Designing an antibody Fv against ribosomal protein uL30

The starting design is an antibody Fv modelled against the large ribosomal subunit protein uL30 from Chloroflexota.

Target: MKLLQRLKKTRRLRMMMMARLKIRWDRSQIGYPEDQRRTIRALGLRRLHQTIERDDSPTIRGMLHKVRHLISVEILEGGTK

Starting design: VH: QVQLLESGAVLARPGTSVKISCKASGFTFKNLLIHWVKQRPGQGLEWIGGNIMKIDESMYDPKFQGRVTITADTSTSTVFMELSSLRSEDTAVYYCARELSHTFYYWGQGTLVTVSS VL: DIQMTQSPSSLSASVGDRVTITCKASQDINYDLSWYQQKPEKAPKSLIYYAVFSVDGVPSRFSGSGSGTDYTLTISSLQPEDFATYYCLQGYDLPLTFGGGTKVEIK

Here is the predicted structure of the unmutated complex.
Amino acid sequence: MKLLQRLKKTRRLRMMMMARLKIRWDRSQIGYPEDQRRTIRALGLRRLHQTIERDDSPTIRGMLHKVRHLISVEILEGGTK
Amino acid sequence: QVQLLESGAVLARPGTSVKISCKASGFTFKNLLIHWVKQRPGQGLEWIGGNIMKIDESMYDPKFQGRVTITADTSTSTVFMELSSLRSEDTAVYYCARELSHTFYYWGQGTLVTVSS
Amino acid sequence: DIQMTQSPSSLSASVGDRVTITCKASQDINYDLSWYQQKPEKAPKSLIYYAVFSVDGVPSRFSGSGSGTDYTLTISSLQPEDFATYYCLQGYDLPLTFGGGTKVEIK
Repeated sequence: MKLLQRLKKTRRLRMMMMARLKIRWDRSQIGYPEDQRRTIRALGLRRLHQTIERDDSPTIRGMLHKVRHLISVEILEGGTK
Repeated sequence: QVQLLESGAVLARPGTSVKISCKASGFTFKNLLIHWVKQRPGQGLEWIGGNIMKIDESMYDPKFQGRVTITADTSTSTVFMELSSLRSEDTAVYYCARELSHTFYYWGQGTLVTVSS
Repeated sequence: DIQMTQSPSSLSASVGDRVTITCKASQDINYDLSWYQQKPEKAPKSLIYYAVFSVDGVPSRFSGSGSGTDYTLTISSLQPEDFATYYCLQGYDLPLTFGGGTKVEIK
């Protein structure tokens, strides 16, 4: 019981240590499915070659994977804390 | 320059303990997540555990729970790993590594621990 | 615990060859996989994070792919400096687990 509670605590603490990501839109979404175009917009990318920053998270990773062929990603030192 | 510098090689006898260190330098952010990774001669990589430096909270692979203690000294930006009740299979190189977003992005040079009977 | 099965354990290849290395997880790890290169007597070096994104400075011939339980590292045209051992690491859940490694040797 005590070990399980410790594992849950450390898992939560590790998730809070997620880094910040620098995301750049490299390629046009022209000719790609609508869900990918919506994902680009949901990330906050408005113009080709725009760079944005986002906190890393499971949700953001899912979005990045969906459009991985259109973007580039860099892990930034420093994180949210 | 960002780097992780580990302590020197150790020769130890079975049944004793060893404590090795990993000093982080060049990092502007002090809340580091540092892990320890074991590699036996000619073998693969094995995760031992990690430590969230700012709060000195540790996590362990259950296989090492009870024999390994990972601690940190935030004033010196140093993480320690102590392994007790040494056996011959503990002979290995021990790496420290800094995690950024679930990736071990920076690695120490490794510390060879030799346990000889 | 999540078991990572890496294959092959070793392979022989010539300069210029396309090399593929696979890691299979015992459960869905949702792209939470990184790839590392290790040369003899050196620390590992990160190549790919989050299954598909290259670490800055890693040559473009290295690429990652996969989803769910199945992930692949590809070297599109093997170079002399690429002869090394490669490992995957799942970061999805504790305890963190590495694949068993793939030694890439010159033919």

Numbering runs sequentially along each chain, without an antibody numbering scheme. Binder residues are marked heavy or light. The heavy chain lies along the target's helical stretch from Lys9 to Met17 and reaches across to Asp56 and Glu77. The light chain meets Arg11 and Arg14, the helix carrying Arg61, His65 and Arg68, and the strand containing Val73 and Ile75.

All structures and binding effects here are computed predictions, not experimental findings. Each candidate is compared with the baseline, the best design up to that point.

Candidate 1 is heavy p.Ser101Glu + light p.Asp32Trp. Heavy Ser101 hydrogen-bonds to target Asp56, Arg61 and the Ala19 backbone, while light Asp32 forms a salt bridge with Arg61. Following these substitutions, the binder is predicted to bind far more weakly. No reliable complex emerges. Glutamate may crowd the serine's site and repel Asp56, and tryptophan cannot form the salt bridge, but the two effects cannot be separated.

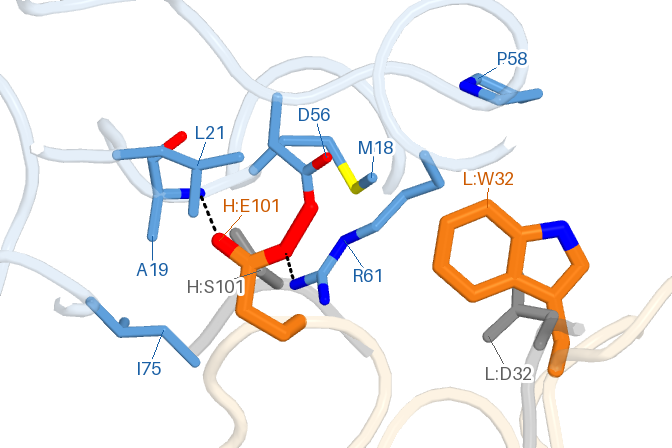
Heavy p.Ser101Glu + light p.Asp32Trp near target Ala19, Asp56 and Arg61, with old side chains gray, new ones orange and target residues blue. Dashes in these pictures mark polar contacts in a single prediction; the text counts only contacts that most of the models share.

Candidate 2 is light p.Tyr31Leu, in CDR-L1. The tyrosine both rests against target His65 and hydrogen-bonds to it. In this variant, the predicted interaction is preserved, and the baseline stays. Leucine keeps the packing without the hydrogen bond, suggesting that the hydroxyl contributes little.

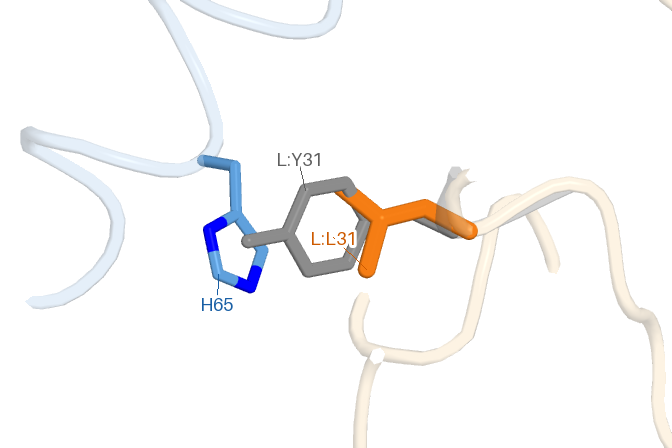
Light p.Tyr31Leu beside target His65.

Candidate 3 is heavy p.Leu33Arg + light p.Tyr50Asp. Heavy Leu33 lies against target Arg14 and Met17, and light Tyr50 against Arg61. With both introduced, the computed affinity falls sharply. The model cannot place the binder with confidence. An arginine beside Arg14 could be repelled, and aspartate gives up a broad aromatic surface; either might be responsible.

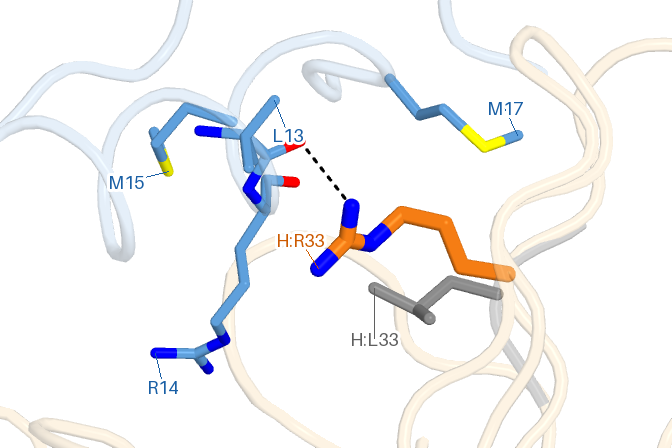
Heavy p.Leu33Arg near target Arg14 and Met17.

Candidate 4 is light p.Phe53Gln, in CDR-L2. The ring covers target Leu64, Arg68 and Val73. Taken on its own, this substitution appears to disfavor binding in the model. Glutamine only grazes Leu64 and Val73, probably because a flexible polar side chain is a poor match for this largely hydrophobic patch.

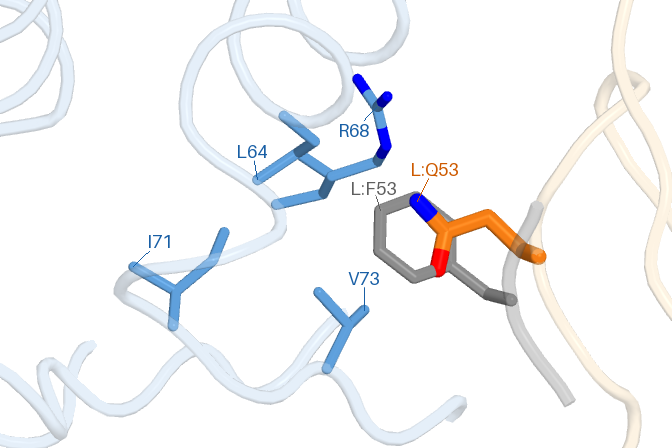
Light p.Phe53Gln among target Leu64, Arg68 and Val73.

Candidate 5 is heavy p.Ser101Lys + light p.Asp93Leu. It replaces the serine bonded to target Ala19, Asp56 and Arg61, and the aspartate paired with target Arg11. This variant is expected to bind much less tightly than the baseline. No dependable binding arrangement is found. Opposite charges have now been tried at heavy position 101, hinting at a problem of size, although each came with a second substitution.

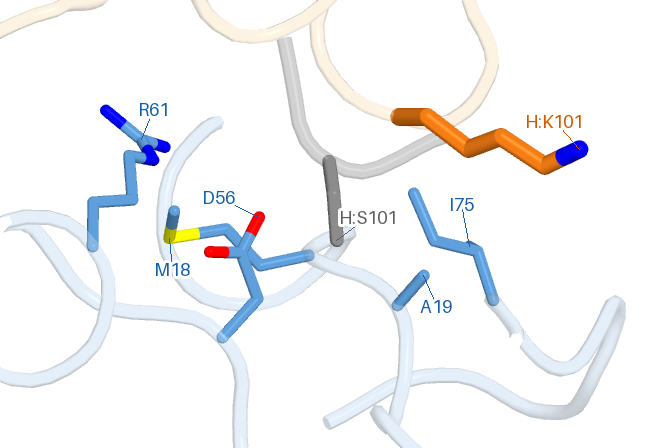
Heavy p.Ser101Lys near target Ala19, Asp56 and Arg61.

Candidate 6 is heavy p.His102Leu, in CDR-H3, where histidine packs against target Arg14 and Met18. The modelled complex is likely looser than the baseline's. Leucine touches Met18 and Arg61 but leaves Arg14. Heavy Glu99 also stops packing on Arg14, and light Asp32 loses its salt bridge. A flat ring may suit the arginine's planar end better than a branched side chain does.

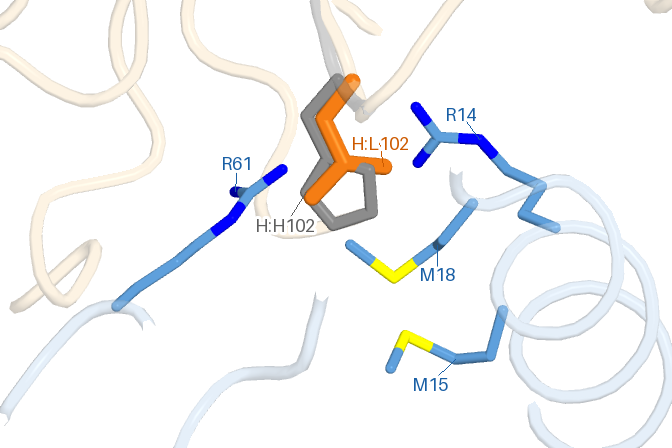
Heavy p.His102Leu near target Arg14, Met18 and Arg61.

Candidate 7 is light p.Leu94Asp, in CDR-L3. The leucine only brushes target Thr10 and Arg14. Following this substitution, the binder is predicted to bind about as strongly as before, so the baseline stays. Aspartate packs against Thr10 but forms no salt bridge, and contacts elsewhere are both gained and lost. Simply adding negative charge near arginines seems insufficient.

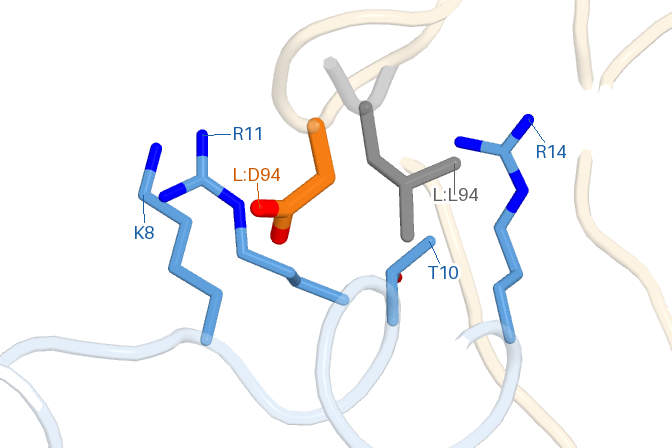
Light p.Leu94Asp near target Thr10, Arg11 and Arg14.

Candidate 8 is heavy p.Ile52Val + heavy p.Phe104Leu. Heavy Ile52 sits on target Leu13 and Met17, while heavy Phe104 has no persistent target contact. In this variant, the computed interaction is essentially preserved, and neither substitution is kept. The shorter valine scarcely reaches its partners, heavy Leu104 stays out of contact, and light Leu94 settles against Arg14. Slightly looser packing here appears tolerable.

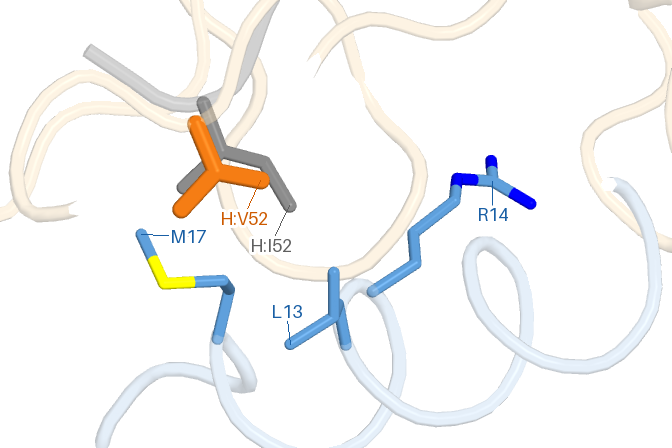
Heavy p.Ile52Val beside target Leu13 and Met17.

Candidate 9 is light p.Leu96Ile, at a CDR-L3 residue lying against target Arg14. With it introduced, the predicted affinity holds steady, and the baseline is unchanged. Isoleucine keeps the contact, and light Leu94 again gains one with Arg14. Either isomer seems able to supply the nonpolar surface.

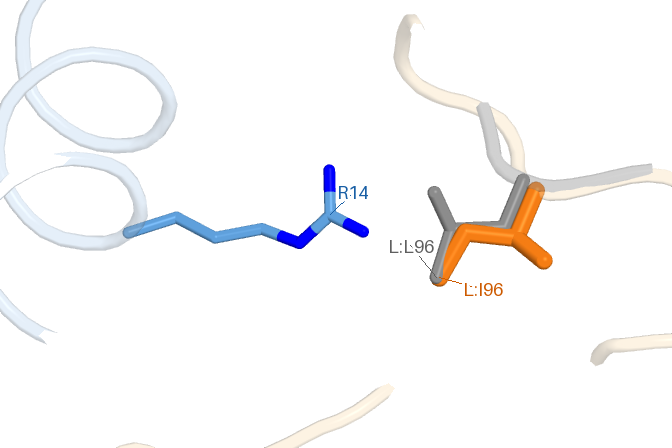
Light p.Leu96Ile beside target Arg14.

Candidate 10 is light p.Tyr49Asn + light p.Asp93Gly. The framework tyrosine hydrogen-bonds to the backbone of target Val73 and packs on Ile75; the aspartate pairs with Arg11. Taken together, these substitutions appear to favor binding in the model, and they enter the baseline. Light Asn49 hydrogen-bonds to Arg61, light Gly93 makes no lasting contact, and light Tyr50 gains Met18. Arg61 loses its bonds to heavy Ser101 and light Asp32. Smaller side chains may let the surfaces settle differently, but the contacts do not clearly explain the gain, and neither substitution can take sole credit.

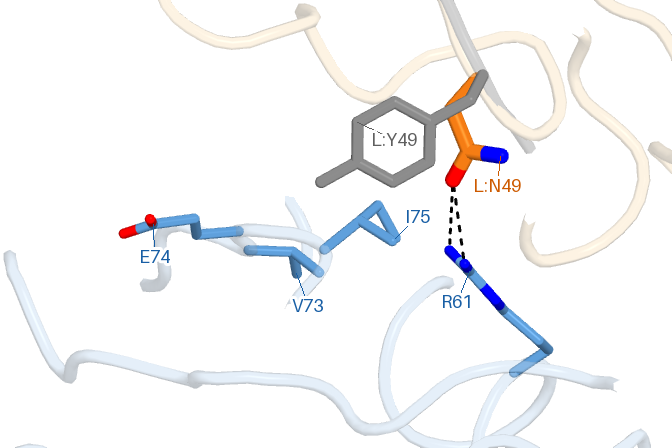
Light p.Tyr49Asn near target Arg61, Val73 and Ile75.

Candidate 11 is heavy p.Ser101Arg. The serine now hydrogen-bonds to target Asp56 and the Ala19 backbone. This variant should, by prediction, bind far less tightly than the baseline. The model finds no convincing placement, and this time there is no second substitution to blame. Although arginine could pair with Asp56, the site probably has room only for a short side chain.

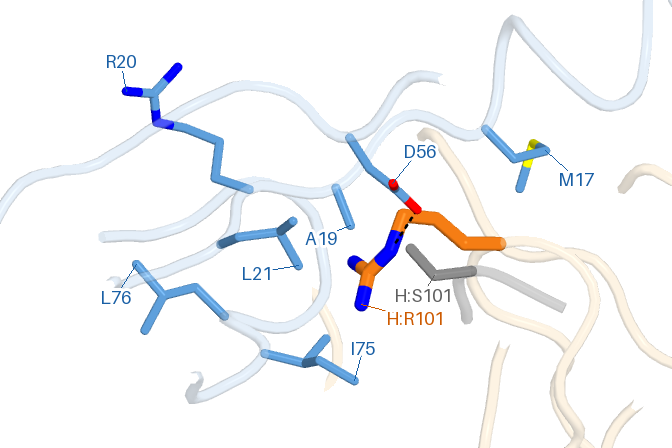
Heavy p.Ser101Arg near target Ala19 and Asp56.

Candidate 12 is heavy p.Phe29Ser, in CDR-H1. The phenylalanine rests on target Glu77 and Gly78. The modelled complex is likely tighter than the baseline's, and the substitution is carried forward. Serine itself hardly touches either residue, but neighboring heavy Thr28 gains backbone and side-chain hydrogen bonds to Glu77, while heavy Tyr106 loses one. Removing the ring may let the loop approach this polar segment more favorably.

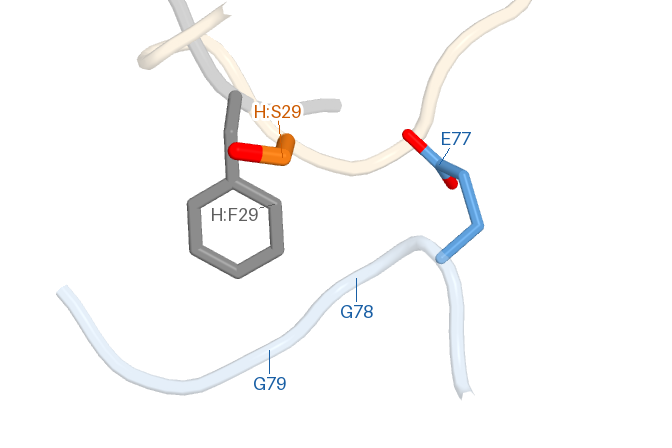
Heavy p.Phe29Ser near target Glu77 and Gly78.

Candidate 13 is light p.Tyr31Leu + light p.Leu94Pro. In this baseline, light Tyr31 packs on target His65 and light Leu94 on Thr10. Following these substitutions, the binder is predicted to bind more strongly, and both join the baseline. Light Leu31 keeps His65, while light Pro94 spans Leu7, Thr10 and Arg11. Heavy Ser58 and Met59 gain contacts along the same helix, though heavy Thr28 loses its bonds to Glu77. Since light p.Tyr31Leu alone was neutral on an earlier baseline, proline is the likelier contributor, perhaps by stiffening the loop against the helix.

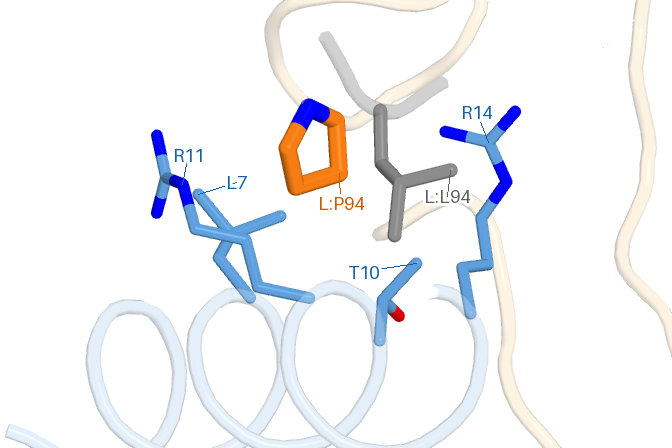
Light p.Leu94Pro near target Leu7, Thr10 and Arg11.

Candidate 14 tries heavy p.His102Leu on the updated baseline, where histidine still contacts target Arg14 and Met18. In this variant, the predicted interaction is weakened. Leucine retains only Met18. Despite some new packing elsewhere, light Phe53 loses target Ile71 and light Pro94 loses Arg11. Losing Arg14 in both backgrounds supports the idea that the histidine's contact with it matters.

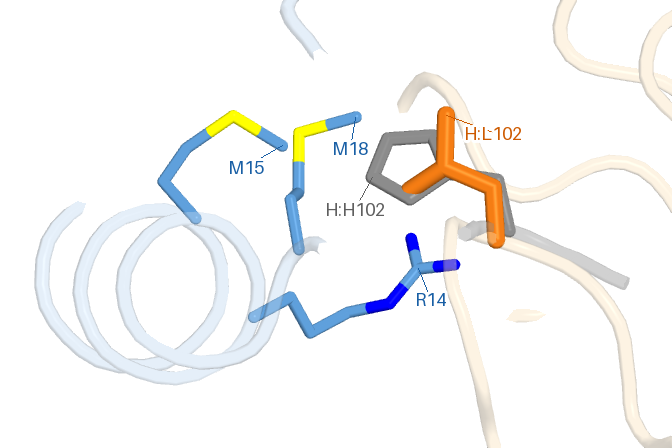
Heavy p.His102Leu near target Arg14 and Met18.

Candidate 15 is heavy p.Ile55Phe + heavy p.His102Leu. The CDR-H2 isoleucine just grazes target Met16, and the histidine lies against Arg14 and Met18. With both introduced, the computed affinity falls steeply. Heavy Phe55 packs on Met16, but heavy Leu102 again misses Arg14, and heavy framework residues Pro62 and Gln65 lose target Leu7 and Arg6. The drop exceeds that for heavy p.His102Leu alone, so the bulky ring probably adds a cost, perhaps by shifting the binder.

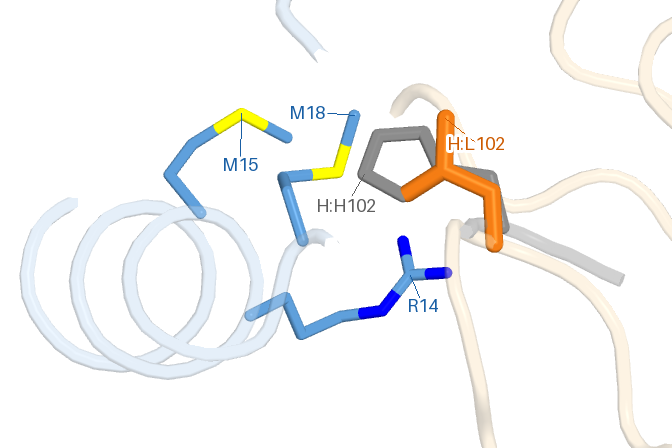
Heavy p.His102Leu beside target Arg14, Met15 and Met18.

Candidate 16 is heavy p.Ser101Pro + light p.Asn49Gly. The serine bonds to target Ala19 and Asp56, and the asparagine to Arg61. Taken together, these substitutions appear to strongly disfavor binding in the model. No trustworthy complex is obtained. Neither new side chain can form hydrogen bonds, and proline also constrains the CDR-H3 backbone, but their shares of the loss are unknown.

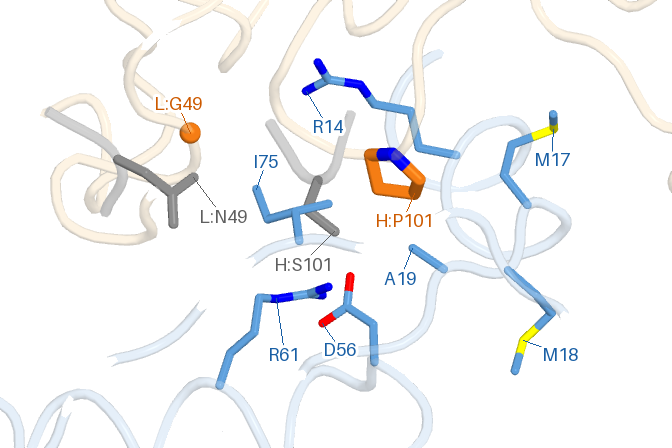
Heavy p.Ser101Pro + light p.Asn49Gly near target Ala19, Asp56 and Arg61.

The best design overall is candidate 13, carrying heavy p.Phe29Ser and light p.Tyr31Leu + p.Tyr49Asn + p.Asp93Gly + p.Leu94Pro. It is predicted to bind far better than the starting design, with a confidently modelled interface.

Final design: VH: QVQLLESGAVLARPGTSVKISCKASGFTSKNLLIHWVKQRPGQGLEWIGGNIMKIDESMYDPKFQGRVTITADTSTSTVFMELSSLRSEDTAVYYCARELSHTFYYWGQGTLVTVSS VL: DIQMTQSPSSLSASVGDRVTITCKASQDINLDLSWYQQKPEKAPKSLINYAVFSVDGVPSRFSGSGSGTDYTLTISSLQPEDFATYYCLQGYGPPLTFGGGTKVEIK

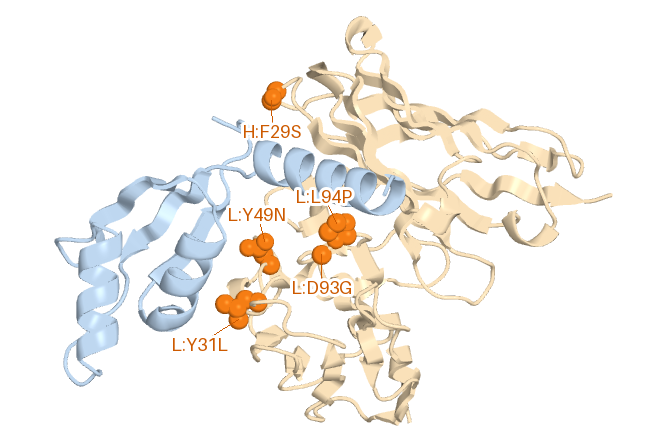
The final complex, with the target pale blue, the binder pale orange and side chains that differ from the start as orange spheres.

The predictions favor a binder that surrounds target Arg14, with heavy Glu99 supplying a salt bridge, heavy His102 a flat ring, and heavy Leu33 and light Leu96 nonpolar surface. They favor a small hydrogen-bonding serine at heavy 101 for target Ala19 and Asp56, and a hydrophobic ring at light 53 over target Leu64 and Val73. Proline suits light 94 against the first helix, and serine is preferred to phenylalanine at heavy 29. Asparagine at light 49, facing target Arg61, and glycine at light 93 are supported as a pair. The salt bridges from heavy Glu57 to target Lys9 and heavy Arg98 to target Glu77 persist but are untested.

Light 31 and 96 tolerate the hydrophobic replacements tried. The predictions argue against long charged residues at heavy 101, leucine at heavy 102, glutamine at light 53 and probably added bulk at heavy 55. Although the site is rich in arginine, neither candidate that adds an aspartate improves predicted binding, so close fit appears a better guide than charge alone.